The starting design was a nanobody directed at an ester cyclase from an Anaerolineales bacterium, with both chains numbered sequentially.

Target sequence: MTPEEKMALVKGLILSRDVEAARQHPGLAEEIPMLQMLAIAFSDVEVAVPLQFCDGDWVATQAIYHQTHTGSFMGIPATNKRIKTEVLMFHRVVDGKIVQQHSQANSAEMMGELGALRRFDH

Starting design: EVQLVESGGGLVQPGGSLRLSCVGSGRTLSDYLLGWYRQAPGQEPEFLARILLNGVTYYADSVKGRFTISRDLAKSTVYLQMDYLKPEDTAVYYCNAFDVNRLRPAWGQGTQVTVSS

The predicted pose of the binder on its target:
């Protein structure tokens, strides 16, 4: 696959949020329960990918999610708040399959909106 | 990767109390949403309690008022105090640590709680 094809594969999965398509990729197996949980917890989802690049097998992606907390998430009842979350992801693509994934979320903003952050000023 | 080990389960009479402990190792628990679930044979896992990074707690309706989650971050430990236990509380109890930065759960291996006369 060309670098452009690898990036398009990853971006397509991120934008579609298609859990069944994600199941076709061994490197996403551990993420499936979280994807299902997020689909229950959040609605009115908008996703943008402002930055993406590829070097060798690895695709790096910045994804920005805007979504409304309309269902239970980790035992937190629906707040109906509009949540902005940034996720930085790395995917290793080999022979048209994602075989490895790493991610980091901007947890401070999401947890702050859900009332999860430690209070800074006591 | 954080490893979680539950303890404190056992046999208790109806109306009795138990305190479960869950010790984390490998990483500190400060960036984790900590919680407790249970599973009885032939049933789906049930959420029980969550403690957020800011100390706010949530409980399932089935245990609210009887169960209390707490933590001691210095000891890397989360607790579940269970009072007024009923036979229907019989299950394997699991602690859960959700990594807010990786969006990924970690689970303990579970501890059996049996409520029987």
């Amino acid at each position: 696959m060309t670098p452009e094809e690898k990036m398009a594969l990853v971006k397509g999965l991120i934008l579609s949020r298609d859990v069944e398509a994600a199941r076709q990729h061994p490197g996403l197996a551990e993420e499936i329960p979280m994807l299902q949980m997020l689909a229950i917890a959040f609605s009115d989802v908008e996703v943008a990918v402002p930055l993406q690049f590829c070097d060798g097998d690895w695709v790096a992606t910045q994804a920005i999610y805007h979504q409304t907390h309309t269902g239970s998430f980790m035992g937190i009842p629906a707040t109906n708040k509009r949540i902005k979350t940034e996720v930085l992801m790395f995917h290793r693509v080999v022979d048209g399959k994602i075989v490895q994934q790493h991610s980091q979320a901007n947890s401070a903003e999401m947890m702050g909106e859900l009332g999860a952050l430690r209070r800074f000023d006591h | 990767e954080v490893q979680l080990v539950e303890s404190g389960g056992g046999l208790v009479q109806p109306g009795g109390s138990l305190r479960l402990s869950c010790v984390g190792s490998g990483r500190t628990l400060s960036d984790y949403l900590l919680g407790w679930y249970r599973q009885a044979p032939g049933q789906e896992p049930e959420f029980l309690a969550r403690i957020l990074l800011n100390g706010v707690t949530y409980y399932a309706d089935s245990v609210k008022g009887r169960f209390t989650i707490s933590r001691d971050l210095a000891k890397s430990t989360v607790y579940l105090q269970m009072d007024y236990l009923k036979p229907e509380d019989t299950a394997v109890y699991y602690c859960n640590a959700f990594d807010v930065n990786r969006l990924r759960p970690a689970w303990g291996q579970g501890t059996q709680v049996t409520v029987s006369s």

The binder's Leu33, Phe47, Arg50 and Tyr58 gathered around the target's Phe73–Pro77 loop, while CDR2 residues 52–54 met a second loop, Gly115–Arg118. CDR3 reached the target's helical Glu31, Met34 and Met111 and formed a backbone hydrogen bond with Ala105, in a strand. All structures and outcomes here are model predictions, and experiments might show otherwise. Each variant was compared with the reference, the best design up to that point.

## Position 58

Tyr58Arg replaced a CDR2 ring that lay against the target's Gly75, Ile76 and Pro77. The substitution shifted predicted binding sharply for the worse, and the variant could not be placed with confidence. A flexible, charged side chain was probably a poor substitute for a flat ring on this nonpolar stretch.

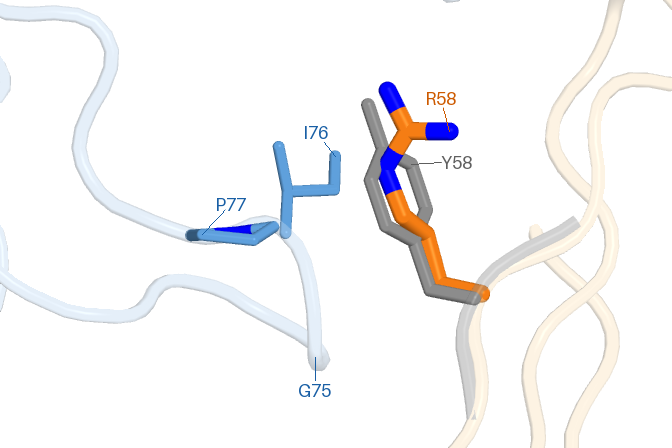
Tyr58Arg, laid onto the earlier design's pose beside Gly75, Ile76 and Pro77, with the old side chain gray, the new one orange and target residues blue. The close-ups each come from a single predicted structure, whose polar contacts are dashed; some don't hold up in repeat predictions, and the text doesn't count them.

## Position 53

Leu53Thr changed a CDR2 residue that touched the target's Leu117 and made a backbone hydrogen bond with Ala116. Given this substitution, the variant was expected to fall short of the reference. No reliable pose emerged, but the shorter, more polar threonine may have covered the loop less well.

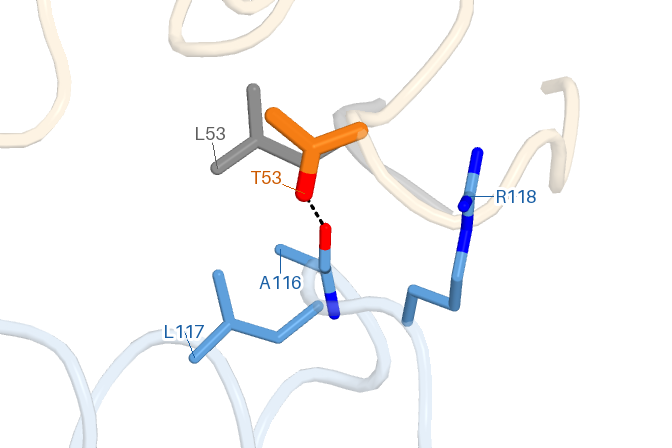
Leu53Thr beside the target's Ala116, Leu117 and Arg118.

## Position 98

Phe98Ile removed a CDR3 ring that rested on the target's Met34, Phe73 and Met74. It rendered the modelled binder far less sticky, with no dependable pose. Isoleucine is also hydrophobic, so the ring's size and shape probably mattered in spanning helix and loop.

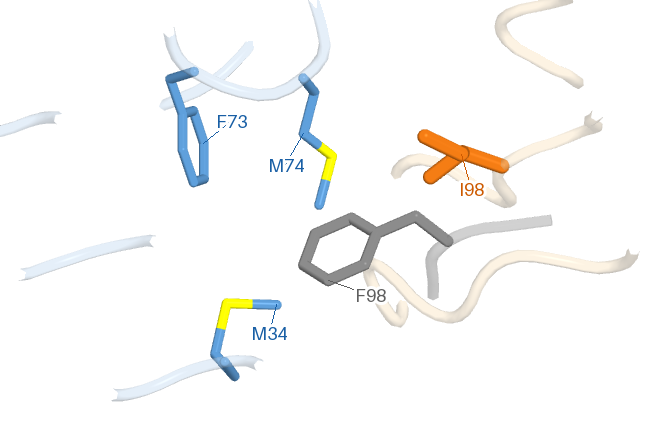
Phe98Ile with the target's Met34, Phe73 and Met74.

## Position 50

Arg50Ser shortened a CDR2 residue that contacted the target's Met74 and hydrogen-bonded to its backbone. In the model, this appeared to leave the binder better at binding. Serine kept both interactions, while the binder's Phe47 gained contact with Met74 and its Pro105 with the target's Pro33 and Met34. Removing a bulky charge may have let the nonpolar surfaces settle together. This variant became the reference.

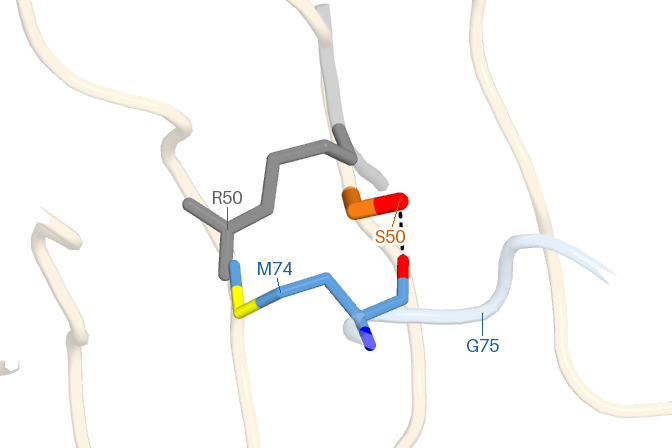
Arg50Ser next to the target's Met74 and Gly75.

## Positions 34, 98 and 103

Leu34Asp, Phe98His and Leu103Ile came together. In CDR1, Leu34 had only grazed the target's Met74; in CDR3, Phe98 had rested on Met37, Phe73 and Met74, and Leu103 on Ala105, Ser107 and Met110. The binder bearing all three was predicted to underperform the reference by a wide margin, and its placement was uncertain. A polar histidine among nonpolar target residues was a plausible cause, though no substitution was isolated.

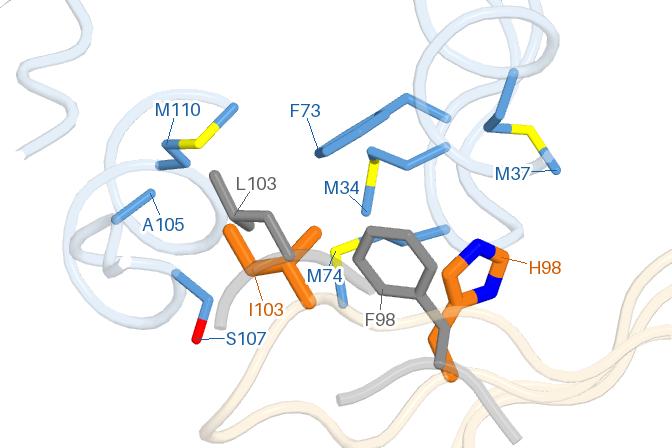
Leu103Ile and Phe98His with the target's Met34, Met37, Phe73, Met74, Ala105, Ser107 and Met110.

## Position 104

Arg104Asn removed a CDR3 charge that formed salt bridges with the target's Glu30 and Glu31. Predicted binding shifted unfavorably. Asparagine merely brushed the target's Ser103, and elsewhere the binder's Asp31 and Leu53 lost hold of Arg118. A short, neutral side chain presumably could not replace arginine against the acidic pair.

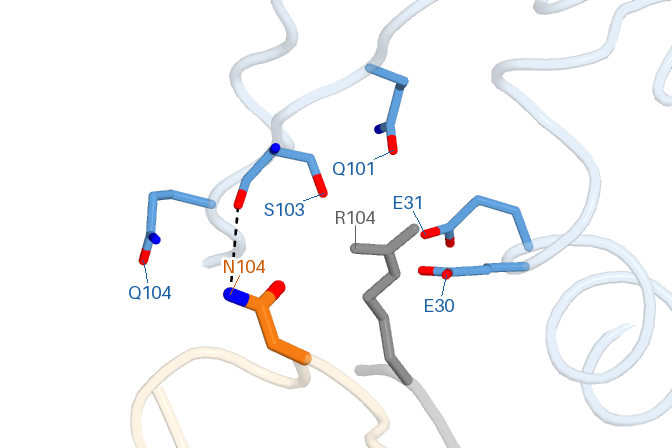
Arg104Asn with the target's Glu30, Glu31, Gln101, Ser103 and Gln104.

## Tyrosine at position 96

Asn96Tyr enlarged a CDR3 residue that had scarcely reached the target's Met74. With it, the variant was expected to fall short of the reference. Tyrosine did pack against Met74, but the binder's Phe47 and Ser50 lost their packing there, and Phe98 exchanged the target's Met37 for Met34. The ring seemed to displace existing contacts.

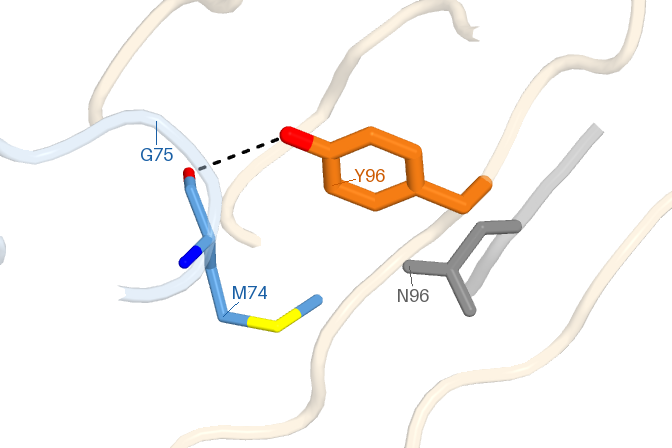
Asn96Tyr near the target's Met74 and Gly75.

## Positions 52, 53 and 102

Leu52Ile, Leu53Phe and Arg102Gly were combined. Leu52 had touched the target's Ile76 and Ala116, and Leu53 its Ala116, Leu117 and Arg118, while Arg102 in CDR3 had skimmed Ser103 and Gln104. Together they made the binder less sticky in the prediction. Ile52 lost Ile76, Phe53 lost Arg118, and Gly102 remained marginal. The binder's Asn54 also lost its hydrogen bond to the target's Gly115. A poorer CDR2 fit was possible, but the individual effects were unresolved.

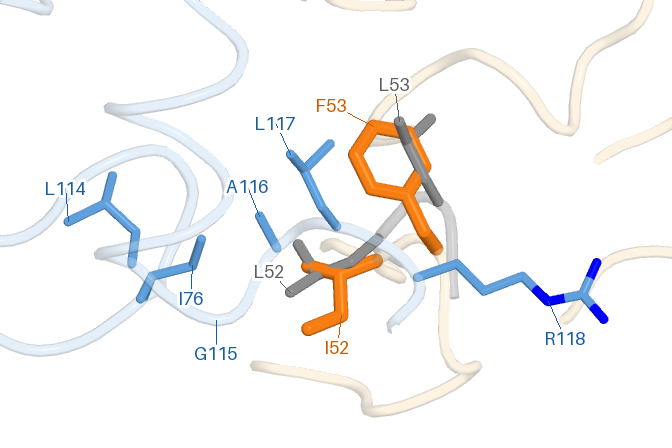
Leu53Phe and Leu52Ile with the target's Ile76 and Leu114 through Arg118.

## Phenylalanine at position 96

Asn96Phe put another ring in place of the asparagine at the fringe of the target's Met74. In the model, it appeared to leave the binder worse at binding. Phenylalanine packed against Met74, but the binder's Ser50 stopped doing so, and Phe98 again traded the target's Met37 for Met34. Since both aromatics fared poorly, bulk was a likelier problem than tyrosine's hydroxyl.

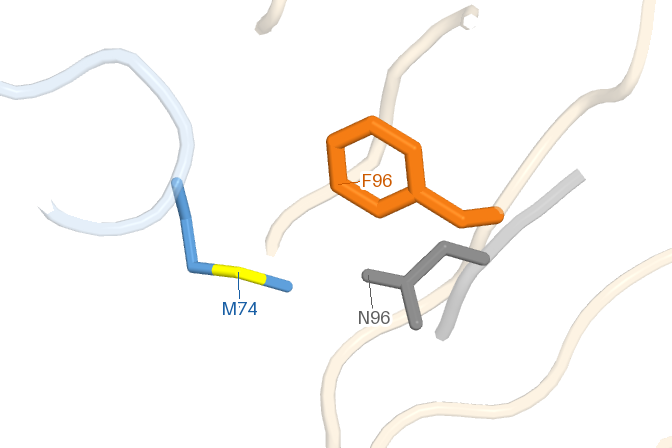
Asn96Phe beside the target's Met74.

## Position 31

Asp31Glu lengthened a CDR1 residue that formed a salt bridge with the target's Arg118. The binder bearing it was predicted to perform about like the reference, which was retained. Glutamate made no consistent target contact, suggesting that the bridge had contributed little.

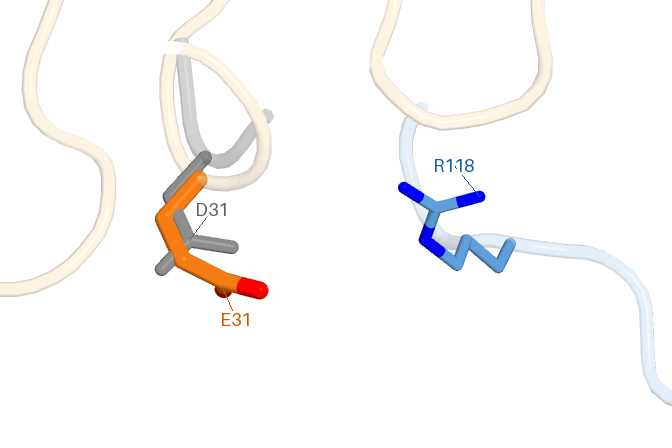
Asp31Glu with the target's Arg118.

## Positions 53, 101 and 105

Leu53Ile was joined by Asn101Leu and Pro105Ile in CDR3. Leu53 had lain along the target's Ala116–Arg118, Asn101 had lightly touched Gln104, Ala105 and Ser107, and Pro105 had rested on Pro33, Met34 and Met37. The set shifted predicted binding favorably and was carried forward.

Ile53 touched Ala116 and made a backbone hydrogen bond with Gly115. Leu101 made one with Ala105 and packed against Met111, while Ile105 kept Met34 and Met37. Added nonpolar contact and backbone pairing may have helped, though no single substitution could be credited.

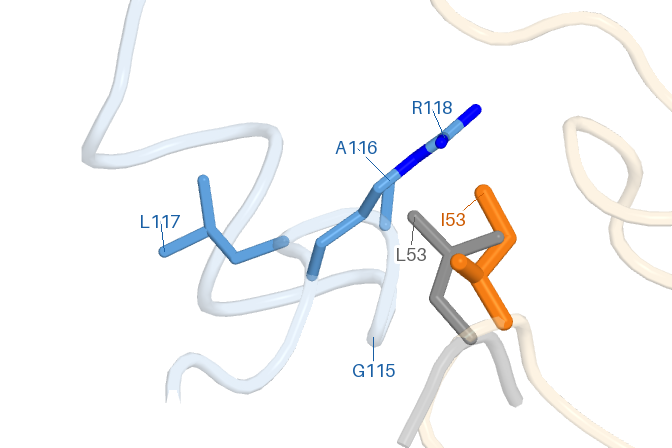
Leu53Ile along the target's Gly115, Ala116, Leu117 and Arg118.

## Positions 31, 34 and 105

Asp31Ser, Leu34Glu and Ile105Gly altered, respectively, the salt bridge to the target's Arg118, a glancing contact with Met74, and packing against Met34 and Met37. Given these substitutions, the variant was expected to surpass the reference, and it took that role.

Ser31 and Glu34 hardly engaged the target, but Gly105 made a backbone hydrogen bond with its Glu30. The binder's Glu1 also reached Glu30, and Phe98 gained the target's Pro33 while losing Phe73. Glycine may have let CDR3 approach the helix differently, although its effect was not tested alone.

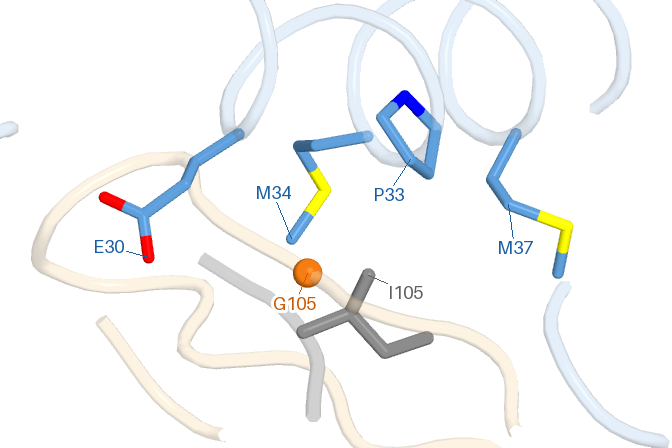
Ile105Gly with the target's Glu30, Pro33, Met34 and Met37.

## Positions 53, 58 and 98

Ile53Val, Tyr58Val and Phe98Tyr were made together. Ile53 had contacted the target's Gly115, Ala116 and Arg118; Tyr58 its Gly75, Ile76 and Pro77; and Phe98 its Pro33, Met34, Met37 and Met74. The combination rendered the modelled binder much less sticky.

Val53 lost Arg118 and the backbone bond to Gly115, and Val58 reached only Gly75. Tyr98 kept the same partners. Reduced coverage of both loops was a likely cause, but a cost from the added hydroxyl could not be excluded.

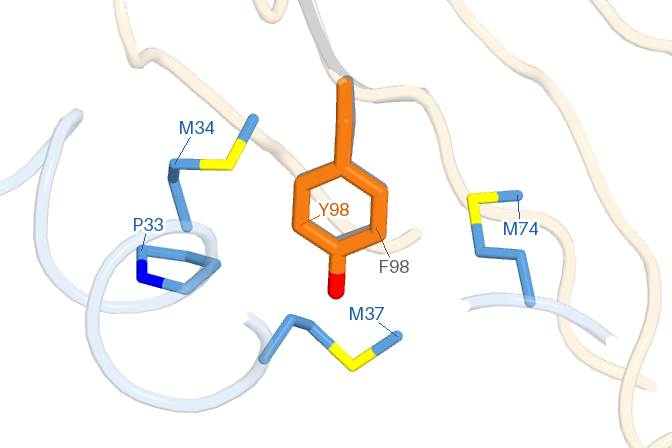
Phe98Tyr among the target's Pro33, Met34, Met37 and Met74.

## Position 33

Leu33Met changed a CDR1 residue that touched the target's Phe73 and Ala116. In the model, it appeared to leave the binder better at binding, and it was kept. Methionine packed against Phe73 and Met74, and the binder's Tyr37 and Asn96 closed in on Met74 too. A like-charge approach between the binder's Glu1 and the target's Glu30 also disappeared. The flexible, unbranched side chain probably allowed a snugger fit around the loop.

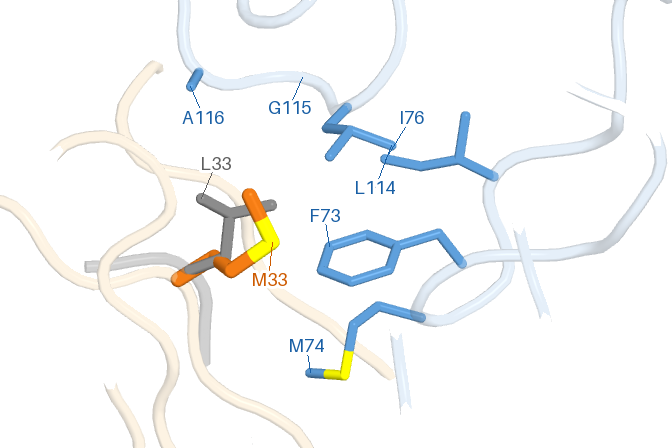
Leu33Met with the target's Phe73, Met74, Ile76, Leu114, Gly115 and Ala116.

## Positions 33, 34 and 105

Met33Leu, Glu34Leu and Gly105Pro restored three starting residues. Met33 had rested on the target's Phe73 and Met74, Glu34 had grazed Met74, and Gly105 had hydrogen-bonded to the Glu30 backbone. The resulting binder was predicted to underperform the reference greatly.

Leu33 touched Phe73, Met74 and Leu114, Leu34 stayed peripheral, and Pro105 packed against Pro33, Met34 and Met37. However, proline lacks a backbone NH, and the bond to Glu30 vanished, as did contacts to it from the binder's Glu1 and Arg27. Losing that anchor may have compounded the reversal of Leu33Met.

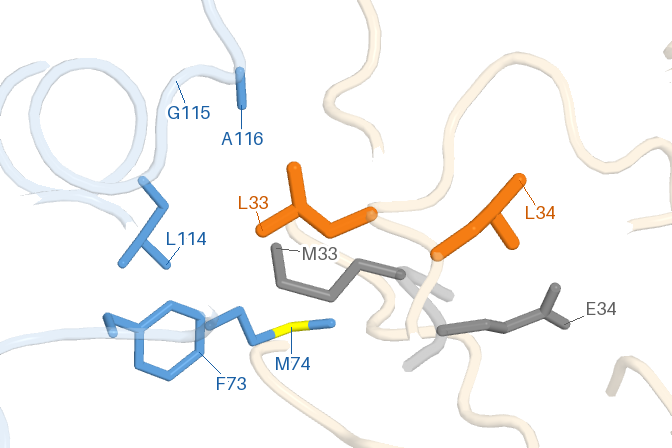
Met33Leu and Glu34Leu with the target's Phe73, Met74, Leu114, Gly115 and Ala116.

## Position 30

Ser30Thr added a methyl group to a CDR1 residue in faint contact with the target's Arg118. It left predicted binding about where it was, and the reference stood. Threonine made no lasting contact, as might be expected at the edge of the interface.

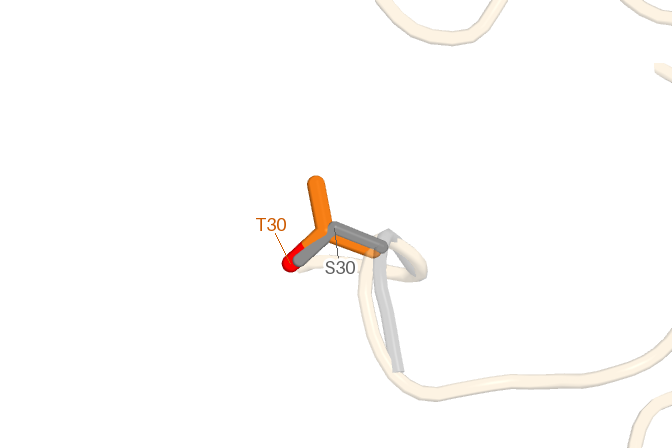
Ser30Thr, with no target residue close enough to be drawn.

## The design and its target

The best design overall carried Asp31Ser, Leu33Met, Leu34Glu, Arg50Ser, Leu53Ile, Asn101Leu and Pro105Gly. It was predicted to bind far better than the start, with a confidently modelled interface.

Final design: EVQLVESGGGLVQPGGSLRLSCVGSGRTLSSYMEGWYRQAPGQEPEFLASILINGVTYYADSVKGRFTISRDLAKSTVYLQMDYLKPEDTAVYYCNAFDVLRLRGAWGQGTQVTVSS

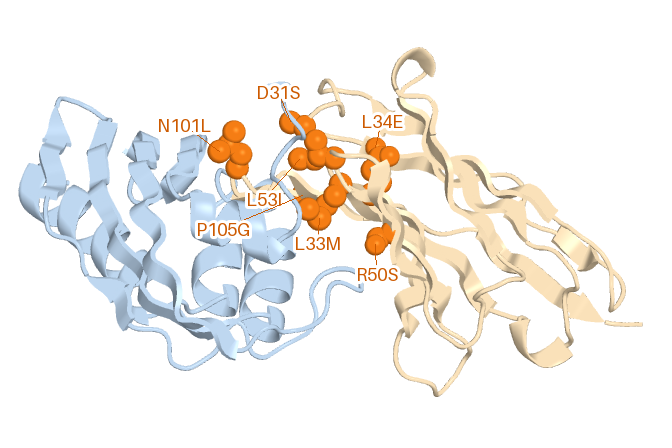
The final complex, with the target pale blue, the binder pale orange and side chains that differ from the start as orange spheres.

The predictions favored a close, largely nonpolar fit around the target's Phe73–Pro77 loop, especially Met74. On the binder, that meant flexible methionine at 33, small serine at 50 and tyrosine at 58, supported by framework Tyr37 and Phe47. Phenylalanine at 98 joined this loop to the target's Pro33, Met34 and Met37, and aliphatic Leu52 and Ile53 covered the second loop near Ala116.

In CDR3, the favored design used hydrophobic Val100, Leu101 and Leu103 against the target's helices and strands, with Leu101 pairing to the Ala105 backbone. The target's acidic Glu30 was met by the binder's Arg27, Arg104 and Gly105 backbone. Support for Ile53, Leu101 and Gly105 came only from combined substitutions.

The predictions argued against aromatic bulk at binder position 96, arginine at 50 or 58, threonine at 53, isoleucine at 98 and asparagine at 104. Conservative changes at the binder's peripheral positions 30 and 31 made little predicted difference.